The binder covered a patch of a DUF952 domain-containing protein from Gammaproteobacteria where helices, strands and loops come together, placing nonpolar side chains among charged ones. All structures and binding effects described here were predicted by computation, not measured.

Target sequence: MRGCVLLSFLLSTASLAGTTLYHIVSEQELATLTKDNVYTPLNFAKEGYIHFSKLSLIHYYANELYKGESAKKLFLLKVTFSDDDINLKWIGDNPDYYIGLDLSMVEQKTQFIKDQNNQWILPEQGL

Starting nanobody (VHH): QVQLVESGGGLVQPGGSLRLSCAASGFAFHLYDMAWFRQAPGKEREGVSWLDSSGTTTTYVDSVKDRFTISRHNANNTVYLQMNMLKPEDTAIYYCAAVIVISDGYDESDYQYWGQGTQVTVSS

Predicted starting complex, target first:
């Protein structure tokens, strides 16, 4: 019963921690839309930004945007944005990146797999 | 400026071994699939081995299977080709190549970056 004292959380996350966000891309998109180490999705010319999402939403978006046979391989790009990156902007809970993605910023590229119900899922070690 | 620099070639007797290295710089190496190609005198360049960006999936052409091993060390931006039980038919210039994503393909036109090559000569 001595565990009732609130531990002050000295989480200085705001000063040095970045925000880790994810982008879903097909094999074809990554291969064809990368120039000079910079990736821009097809909708970038129209919208002017790249959609990112939190990890909790990526299974939903993978299966909404890439259902069927339009993509042979699907990848998750992991990026940790520094707190002072002025190109990352939030519209509500929606993080958007307003320039092309320099692939040097990508920490990890993880391939999705299909489960027995033909749904896109991630292997556990790819997170 | 992207660079791929091969090393470790040379003259070796049949049955011998060589280890090729390819040092990469100027691009996000850990995201790229890597391959070795070779070109023997008077022949077209052909694929030898491929390795995915994580280093977990590999392929080999039948003529080198069980003799050659491809590996990578992403912290050092280096890919390797260990070549054992070398034969005169393995004599070629060996090139490393990089592509952001490809499944086990050996179509050289798909590869984005190329090294200058290193000579391997297997002769008695």
């Amino acid at each position: 019963m001595r565990g009732c004292v609130l531990l002050s959380f000295l989480l200085s996350t705001a000063s040095l921690a970045g925000t880790t966000l994810y982008h879903i891309v097909s094999e074809q998109e990554l291969a064809t839309l990368t120039k000079d180490n910079v990736y821009t999705p097809l909708n970038f010319a129209k919208e002017g930004y790249i959609h990112f999402s939190k990890l909790s939403l990526i299974h939903y978006y993978a299966n909404e945007l890439y259902k069927g046979e339009s993509a042979k391989k699907l990848f998750l790009l992991k990026v940790t944005f520094s707190d002072d990156d002025i190109n990352l902007k939030w519209i509500g809970d929606n993080p958007d990146y307003y320039i092309g993605l320099d692939l040097s910023m990508v920490e990890q590229k993880t391939q999705f797999i299909k489960d027995q119900n033909n749904q896109w899922i991630l292997p556990e070690q790819g997170l | 400026q992207v660079q791929l620099v091969e090393s470790g070639g040379g003259l070796v007797q049949p049955g011998g071994s060589l280890r090729l290295s390819c040092a990469a710089s100027g691009f996000a190496f850990h995201l790229y699939d890597m391959a070795w190609f070779r070109q023997a005198p008077g022949k077209e360049r052909e694929g030898v081995s491929w390795l995915d960006s994580s280093g977990t999936t590999t392929t080999y052409v039948d003529s080198v299977k069980d003799r050659f091993t491809i590996s990578r060390h992403n912290a050092n931006n280096t890919v390797y080709l260990q070549m054992n039980m070398l034969k005169p038919e393995d004599t070629a210039i060996y090139y490393c190549a990089a592509v952001i994503v490809i499944s086990d393909g050996y179509d050289e036109s798909d590869y984005q970056y190329w090294g200058q090559g290193t000579q391997v000569t297997v002769s008695s």

Residues are numbered sequentially along each chain. In the starting binder's CDR1, Ala28 and Leu31 rested on target Leu103, while His30 hydrogen-bonded to the backbone of target Val106. In CDR3, Ile100 and Val101 covered the helix carrying target Leu30. Each variant was compared with the incumbent, the best design up to that point.

## Variant 1: D33W/V101N

The paired swaps D33W/V101N ranked far worse than the starting design, which remained the incumbent. Binder Asp33 had only grazed target Lys109, but Val101 had nestled against target Glu27, Leu30, Ala31 and Phe75. The variant could not be placed reliably. A polar amide on that largely nonpolar patch, a bulky tryptophan in CDR1, or both may have been responsible.

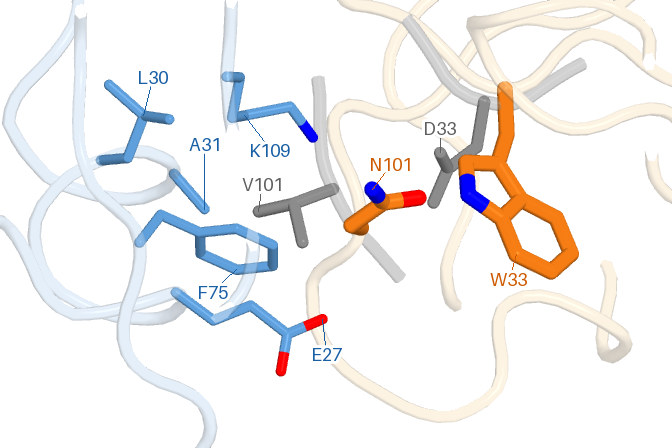
D33W/V101N is shown with target Glu27, Leu30, Ala31, Phe75 and Lys109, old side chains in gray, new ones in orange and target residues in blue. The close-ups each come from a single predicted structure, whose polar contacts are dashed; the discussion ignores those that don't recur across predictions.

## Variant 2: I102M

I102M in CDR3 was computed to be favorable and was carried forward. The isoleucine had brushed target Glu27 and Lys73, whereas Met102 hydrogen-bonded to Lys73 through its own backbone. An unbranched side chain may have let the loop settle into that position.

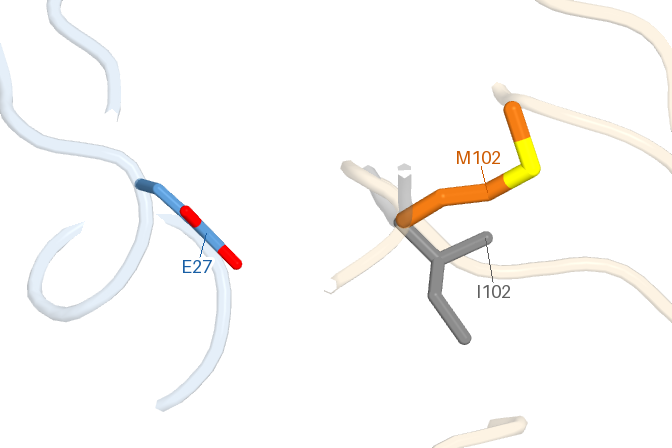
I102M is shown beside target Glu27.

## Variant 3: A28G

With A28G, the nanobody was far less likely to bind, by the model, and the swap was dropped. Binder Ala28 had touched target Leu103 and made a backbone hydrogen bond to target Asn37. With glycine, no dependable binding arrangement emerged. Removing the methyl group probably cost packing and loosened CDR1.

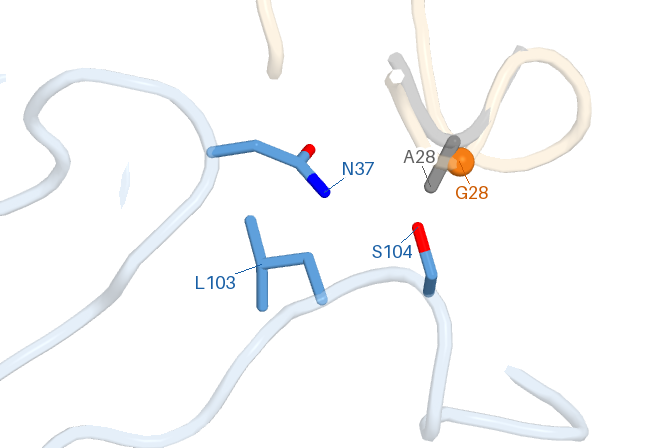
A28G appears with target Asn37, Leu103 and Ser104.

## Variant 4: L31W

Predicted affinity was much lower with L31W, so leucine stayed. Binder Leu31 had fitted against target Leu103, Val106 and Gln108, its backbone bonded to target Lys109. The model found no convincing complex with tryptophan, suggesting that the large indole ring did not fit this site.

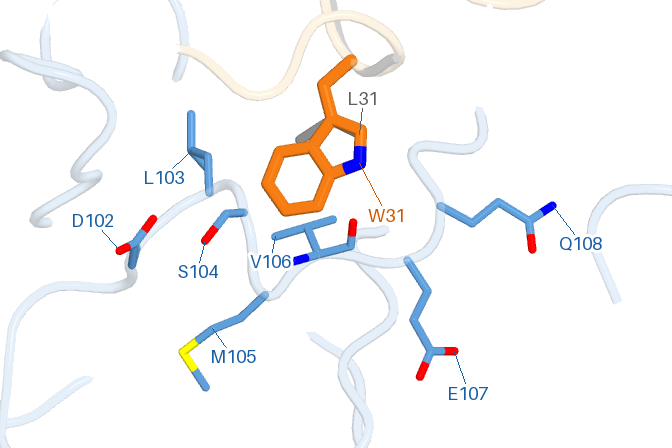
L31W is overlaid on the earlier design's pose, beside target residues Asp102 through Gln108.

## Variant 5: S53N

The CDR2 variant S53N was expected to be a stronger binder and became the incumbent. Serine had scarcely reached target Lys109. Asparagine lay against that residue and hydrogen-bonded to its backbone, so the longer polar side chain apparently bridged a gap to the target strand.

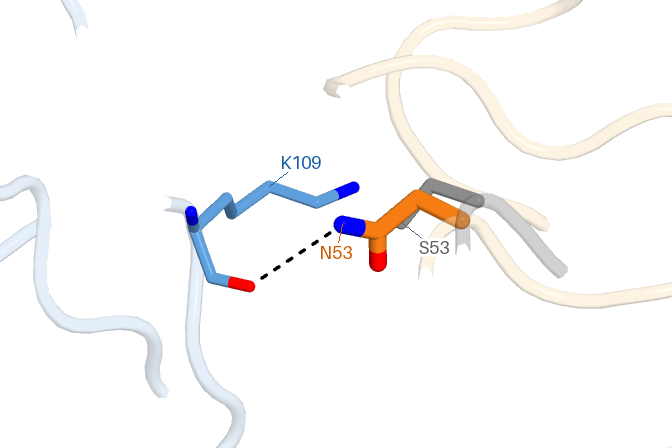
S53N is shown next to target Lys109.

## Variant 6: T58A

T58A, also in CDR2, ranked far worse and was discarded. Neither threonine nor alanine kept a lasting contact with the target, and binder Val101 even gained packing against target Leu30. The contacts did not explain this loss.

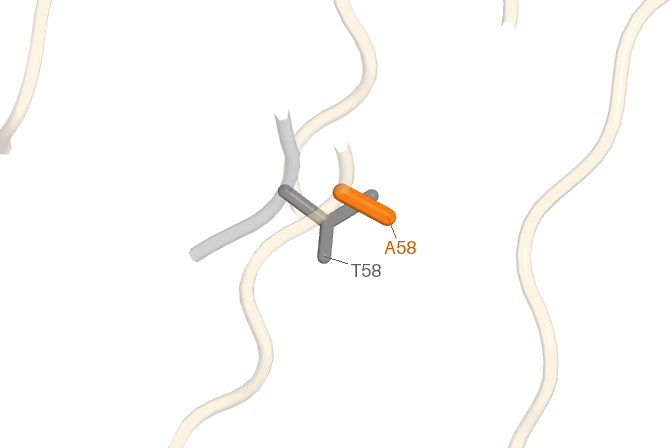
T58A is shown with no target residue near enough to draw.

## Variant 7: A28R/N53S

A28R/N53S was computed to be strongly unfavorable, and the incumbent stood. Binder Arg28 traded packing on target Leu103 for hydrogen bonds to the backbone of target Ser104 and Val106, while Ser53 gave up the bond to target Lys109. Binder His30 lost its bond to target Val106, and Leu31 left target Leu103. New contacts from binder Tyr32 to target Asn37 and binder Val101 to target Leu30 did not compensate. Undoing S53N probably contributed, and arginine may also have displaced CDR1.

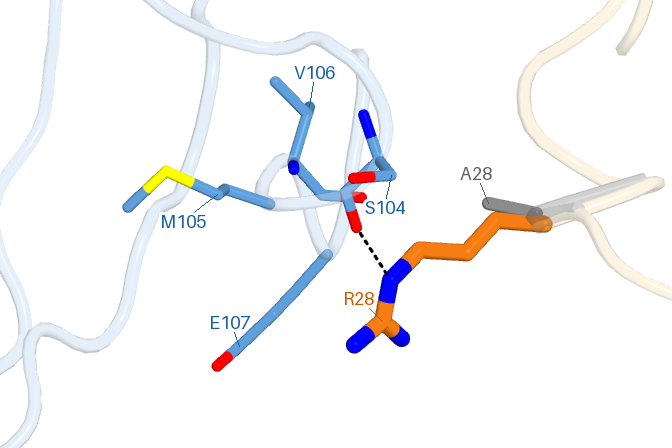
A28R appears with target Ser104, Met105, Val106 and Glu107, the old binder overlaid on the new pose.

## Variant 8: A28P/Y111F

A28P/Y111F ranked better, and both swaps were kept. Binder Pro28 retained alanine's contact with target Leu103 and added target Ser104, while binder Tyr32 gained a hydrogen bond to target Asn37. Position 111 in CDR3 had no persistent target contact before or after. Proline's compact, rigid ring offered a plausible explanation, but neither swap was tested alone.

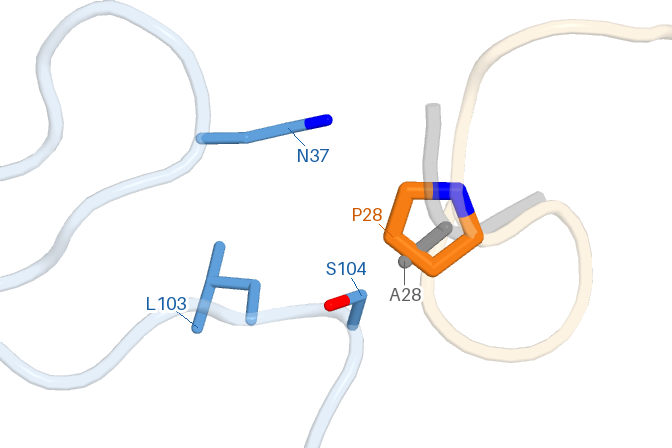
A28P is shown with target Asn37, Leu103 and Ser104.

## Variant 9: N53Q/S103K

Predicted affinity was lower for N53Q/S103K, which was set aside. Binder Gln53 preserved asparagine's contacts with target Lys109 and added a hydrogen bond, but the salt bridge that binder Asp33 by then made with that lysine disappeared. In CDR3, serine had skimmed target Glu27, and Lys103 merely skimmed target Glu27, Ala31 and Thr32. The longer amide may have disturbed the arrangement around Lys109, though either swap could have caused the decline.

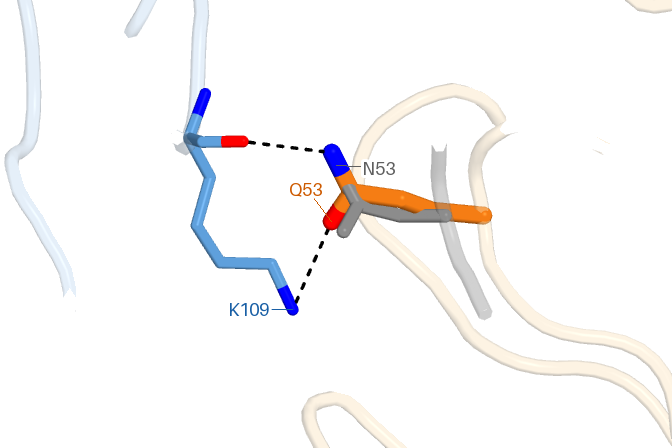
N53Q appears beside target Lys109.

## Variant 10: I100L

I100L left predicted affinity about the same and was not adopted. Like isoleucine, binder Leu100 touched target Leu30 and bonded through its backbone to target Lys109. It also reached target Thr34 and Leu103, but the wider contact brought no evident benefit.

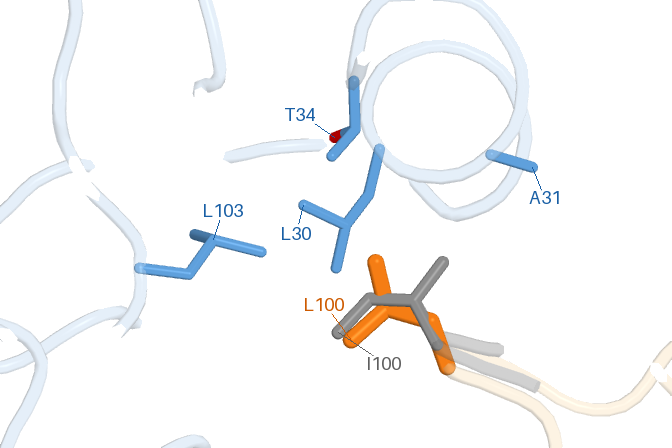
I100L is shown among target Leu30, Ala31, Thr34 and Leu103.

## Variant 11: P28L

The P28L variant was expected to be a much weaker binder, so proline remained. Binder Leu28 still met target Ser104 but lost target Leu103. Together with the glycine and arginine variants, this suggested a need for a compact side chain able to sit against that target leucine.

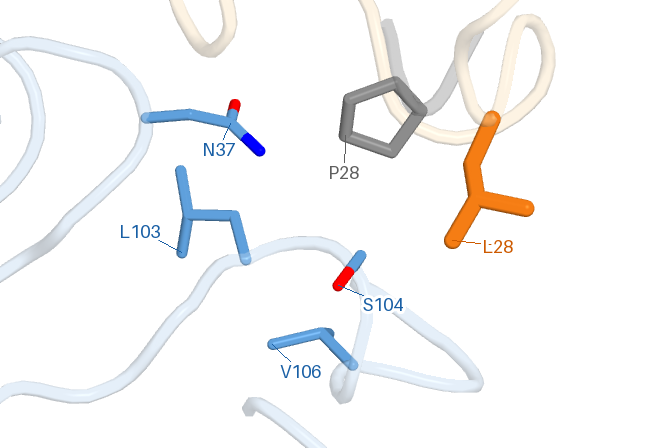
P28L appears with target Asn37, Leu103, Ser104 and Val106.

## Variant 12: I100Q

By the model, I100Q made binding far less likely, and it was rejected. Binder Ile100 had leaned on target Leu30 with its backbone bonded to target Lys109, whereas the glutamine variant had no trustworthy placement. Since leucine had been tolerated, nonpolar character seemed to matter more here than exact shape.

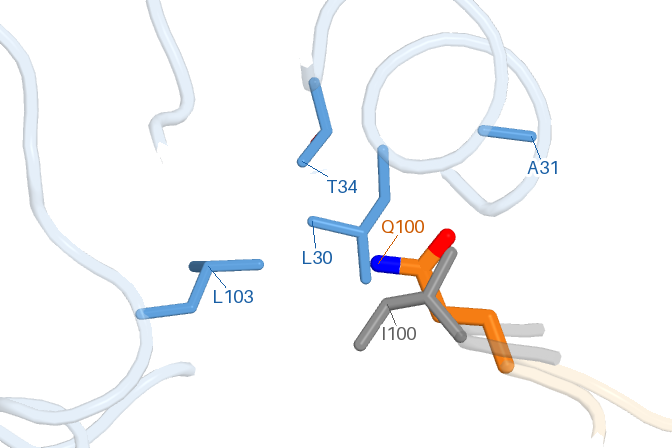
I100Q is shown with target Leu30, Ala31, Thr34 and Leu103.

## Variant 13: Y32N

Y32N in CDR1 ranked about level with the incumbent, which was retained. The shorter asparagine lost tyrosine's hydrogen bond to target Asn37, while binder Asp104 gained a salt bridge to target Lys73. Either the hydrogen bond mattered little or the new pairing offset its loss.

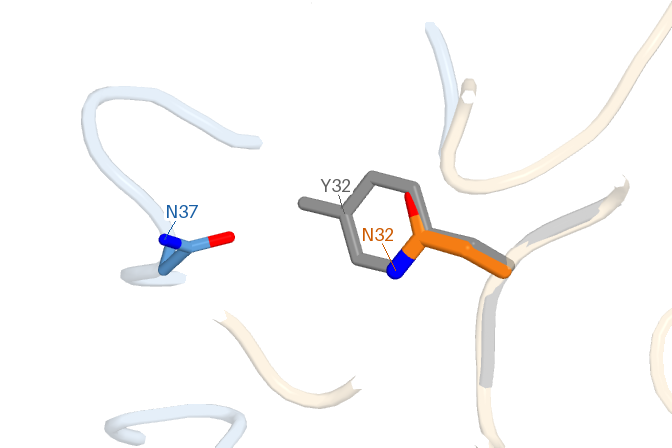
Y32N is shown near target Asn37.

## Variant 14: N53D

N53D was computed to be unfavorable and went no further. Binder Asp53 formed a salt bridge with target Lys109 in place of asparagine's packing and bond to the backbone. That lysine also lost its salt bridge to binder Asp33 and its hydrogen bonds to the backbones of binder Leu31 and Ile100. The new charge probably drew it away from its established partners.

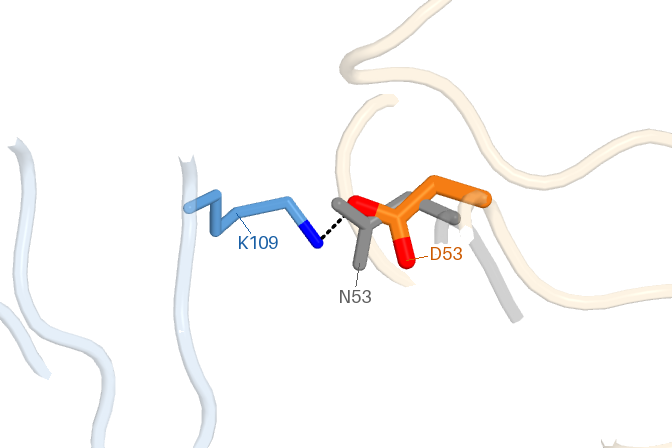
N53D appears next to target Lys109.

## Variant 15: N53S/I100L

Combining N53S/I100L lowered predicted affinity, and neither swap was kept. Binder Leu100 again added target Thr34 and Leu103, but Ser53 hardly met target Lys109, and binder His30 lost a hydrogen bond to the backbone of target Glu107. Because I100L alone had been neutral, removing asparagine was the likelier cause.

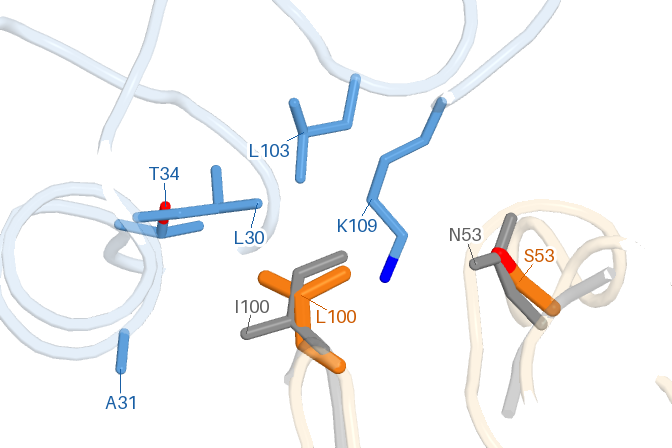
N53S/I100L is shown with target Leu30, Ala31, Thr34, Leu103 and Lys109.

## Variant 16: S103T

S103T in CDR3 was computed to be roughly neutral, and serine stayed. Threonine added a glancing contact with target Ala31 to an equally faint one with target Glu27. Its extra methyl group apparently found little to engage at the rim of the interface.

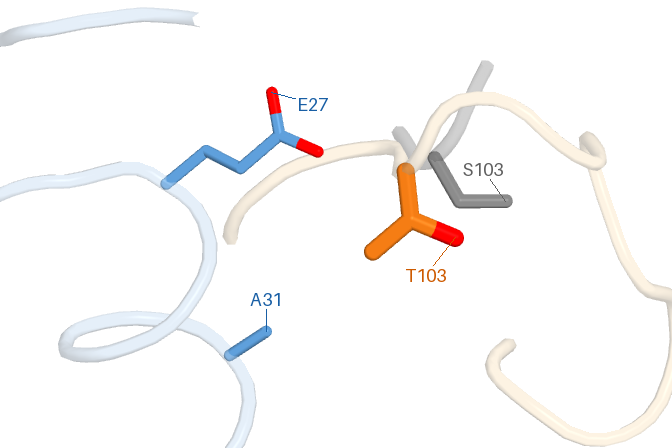
S103T appears with target Glu27 and Ala31.

## Variant 17: Y106F/D110E

The ranking was essentially unchanged by Y106F/D110E, leaving the incumbent in place. Neither CDR3 position engaged the target consistently before or after, in keeping with conservative swaps having little effect there.

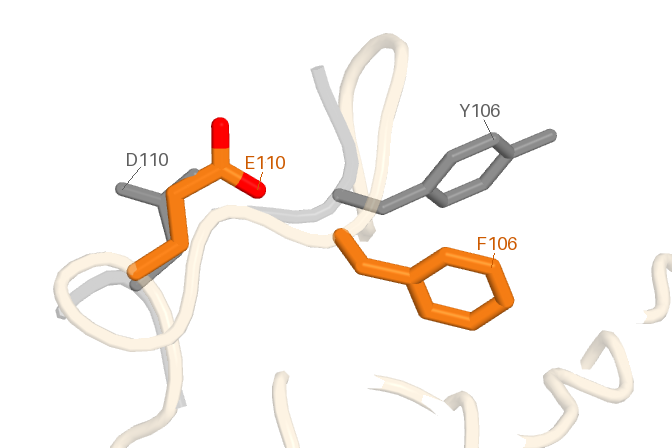
Y106F/D110E is shown with no target residue within drawing range.

## Variant 18: D104K

The charge reversal D104K ranked worse and was not retained. Binder Asp104 in CDR3 had formed a salt bridge with target Lys72 while lying near the like-charged target Glu27. Lysine lost that bridge and only brushed Glu27, so the lost attraction seemed to outweigh any relief from repulsion.

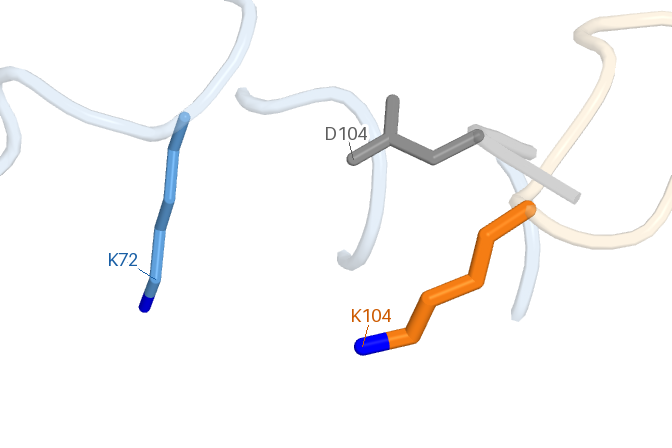
D104K is shown beside target Lys72.

## The resulting design and its lessons

The best design overall carried A28P/S53N/I102M/Y111F. It ranked far better than the start, and its interface was predicted with moderate confidence.

Final sequence: QVQLVESGGGLVQPGGSLRLSCAASGFPFHLYDMAWFRQAPGKEREGVSWLDNSGTTTTYVDSVKDRFTISRHNANNTVYLQMNMLKPEDTAIYYCAAVIVMSDGYDESDFQYWGQGTQVTVSS

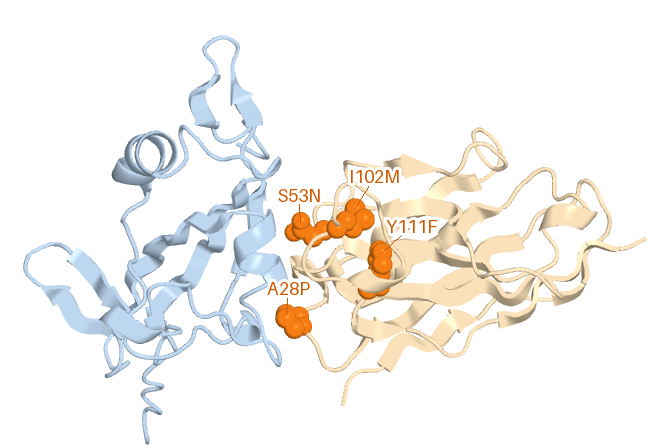
The whole final complex shows the target in pale blue and the binder in pale orange, with side chains that differ from the start as orange spheres.

The predictions favored a binder that surrounded target Lys109 with complementary partners: a salt bridge from Asp33, backbone hydrogen bonds from Leu31 and Ile100, and a neutral amide at position 53 reaching the lysine's backbone. Asparagine served better there than serine or aspartate. Nearby, binder His30 bonded to the backbone of target Val106 and Glu107.

They also favored well-sized nonpolar side chains on the binder: compact proline or alanine at 28 and leucine at 31 against target Leu103, isoleucine or leucine at 100 against target Leu30, and valine at 101 against target Ala31 and Phe75. Methionine was preferred at binder position 102, and an acidic residue at 104 facing target Lys72. Binder positions 32, 103, 106 and 110 tolerated some change.

By the model, the binder swaps to avoid were glycine or long side chains at 28, a bulky ring at 31, a polar residue at 100, a positive charge at 104 and, for unexplained reasons, alanine at 58. A new hydrogen bond or salt bridge was no predicted gain when established contacts were lost along with it.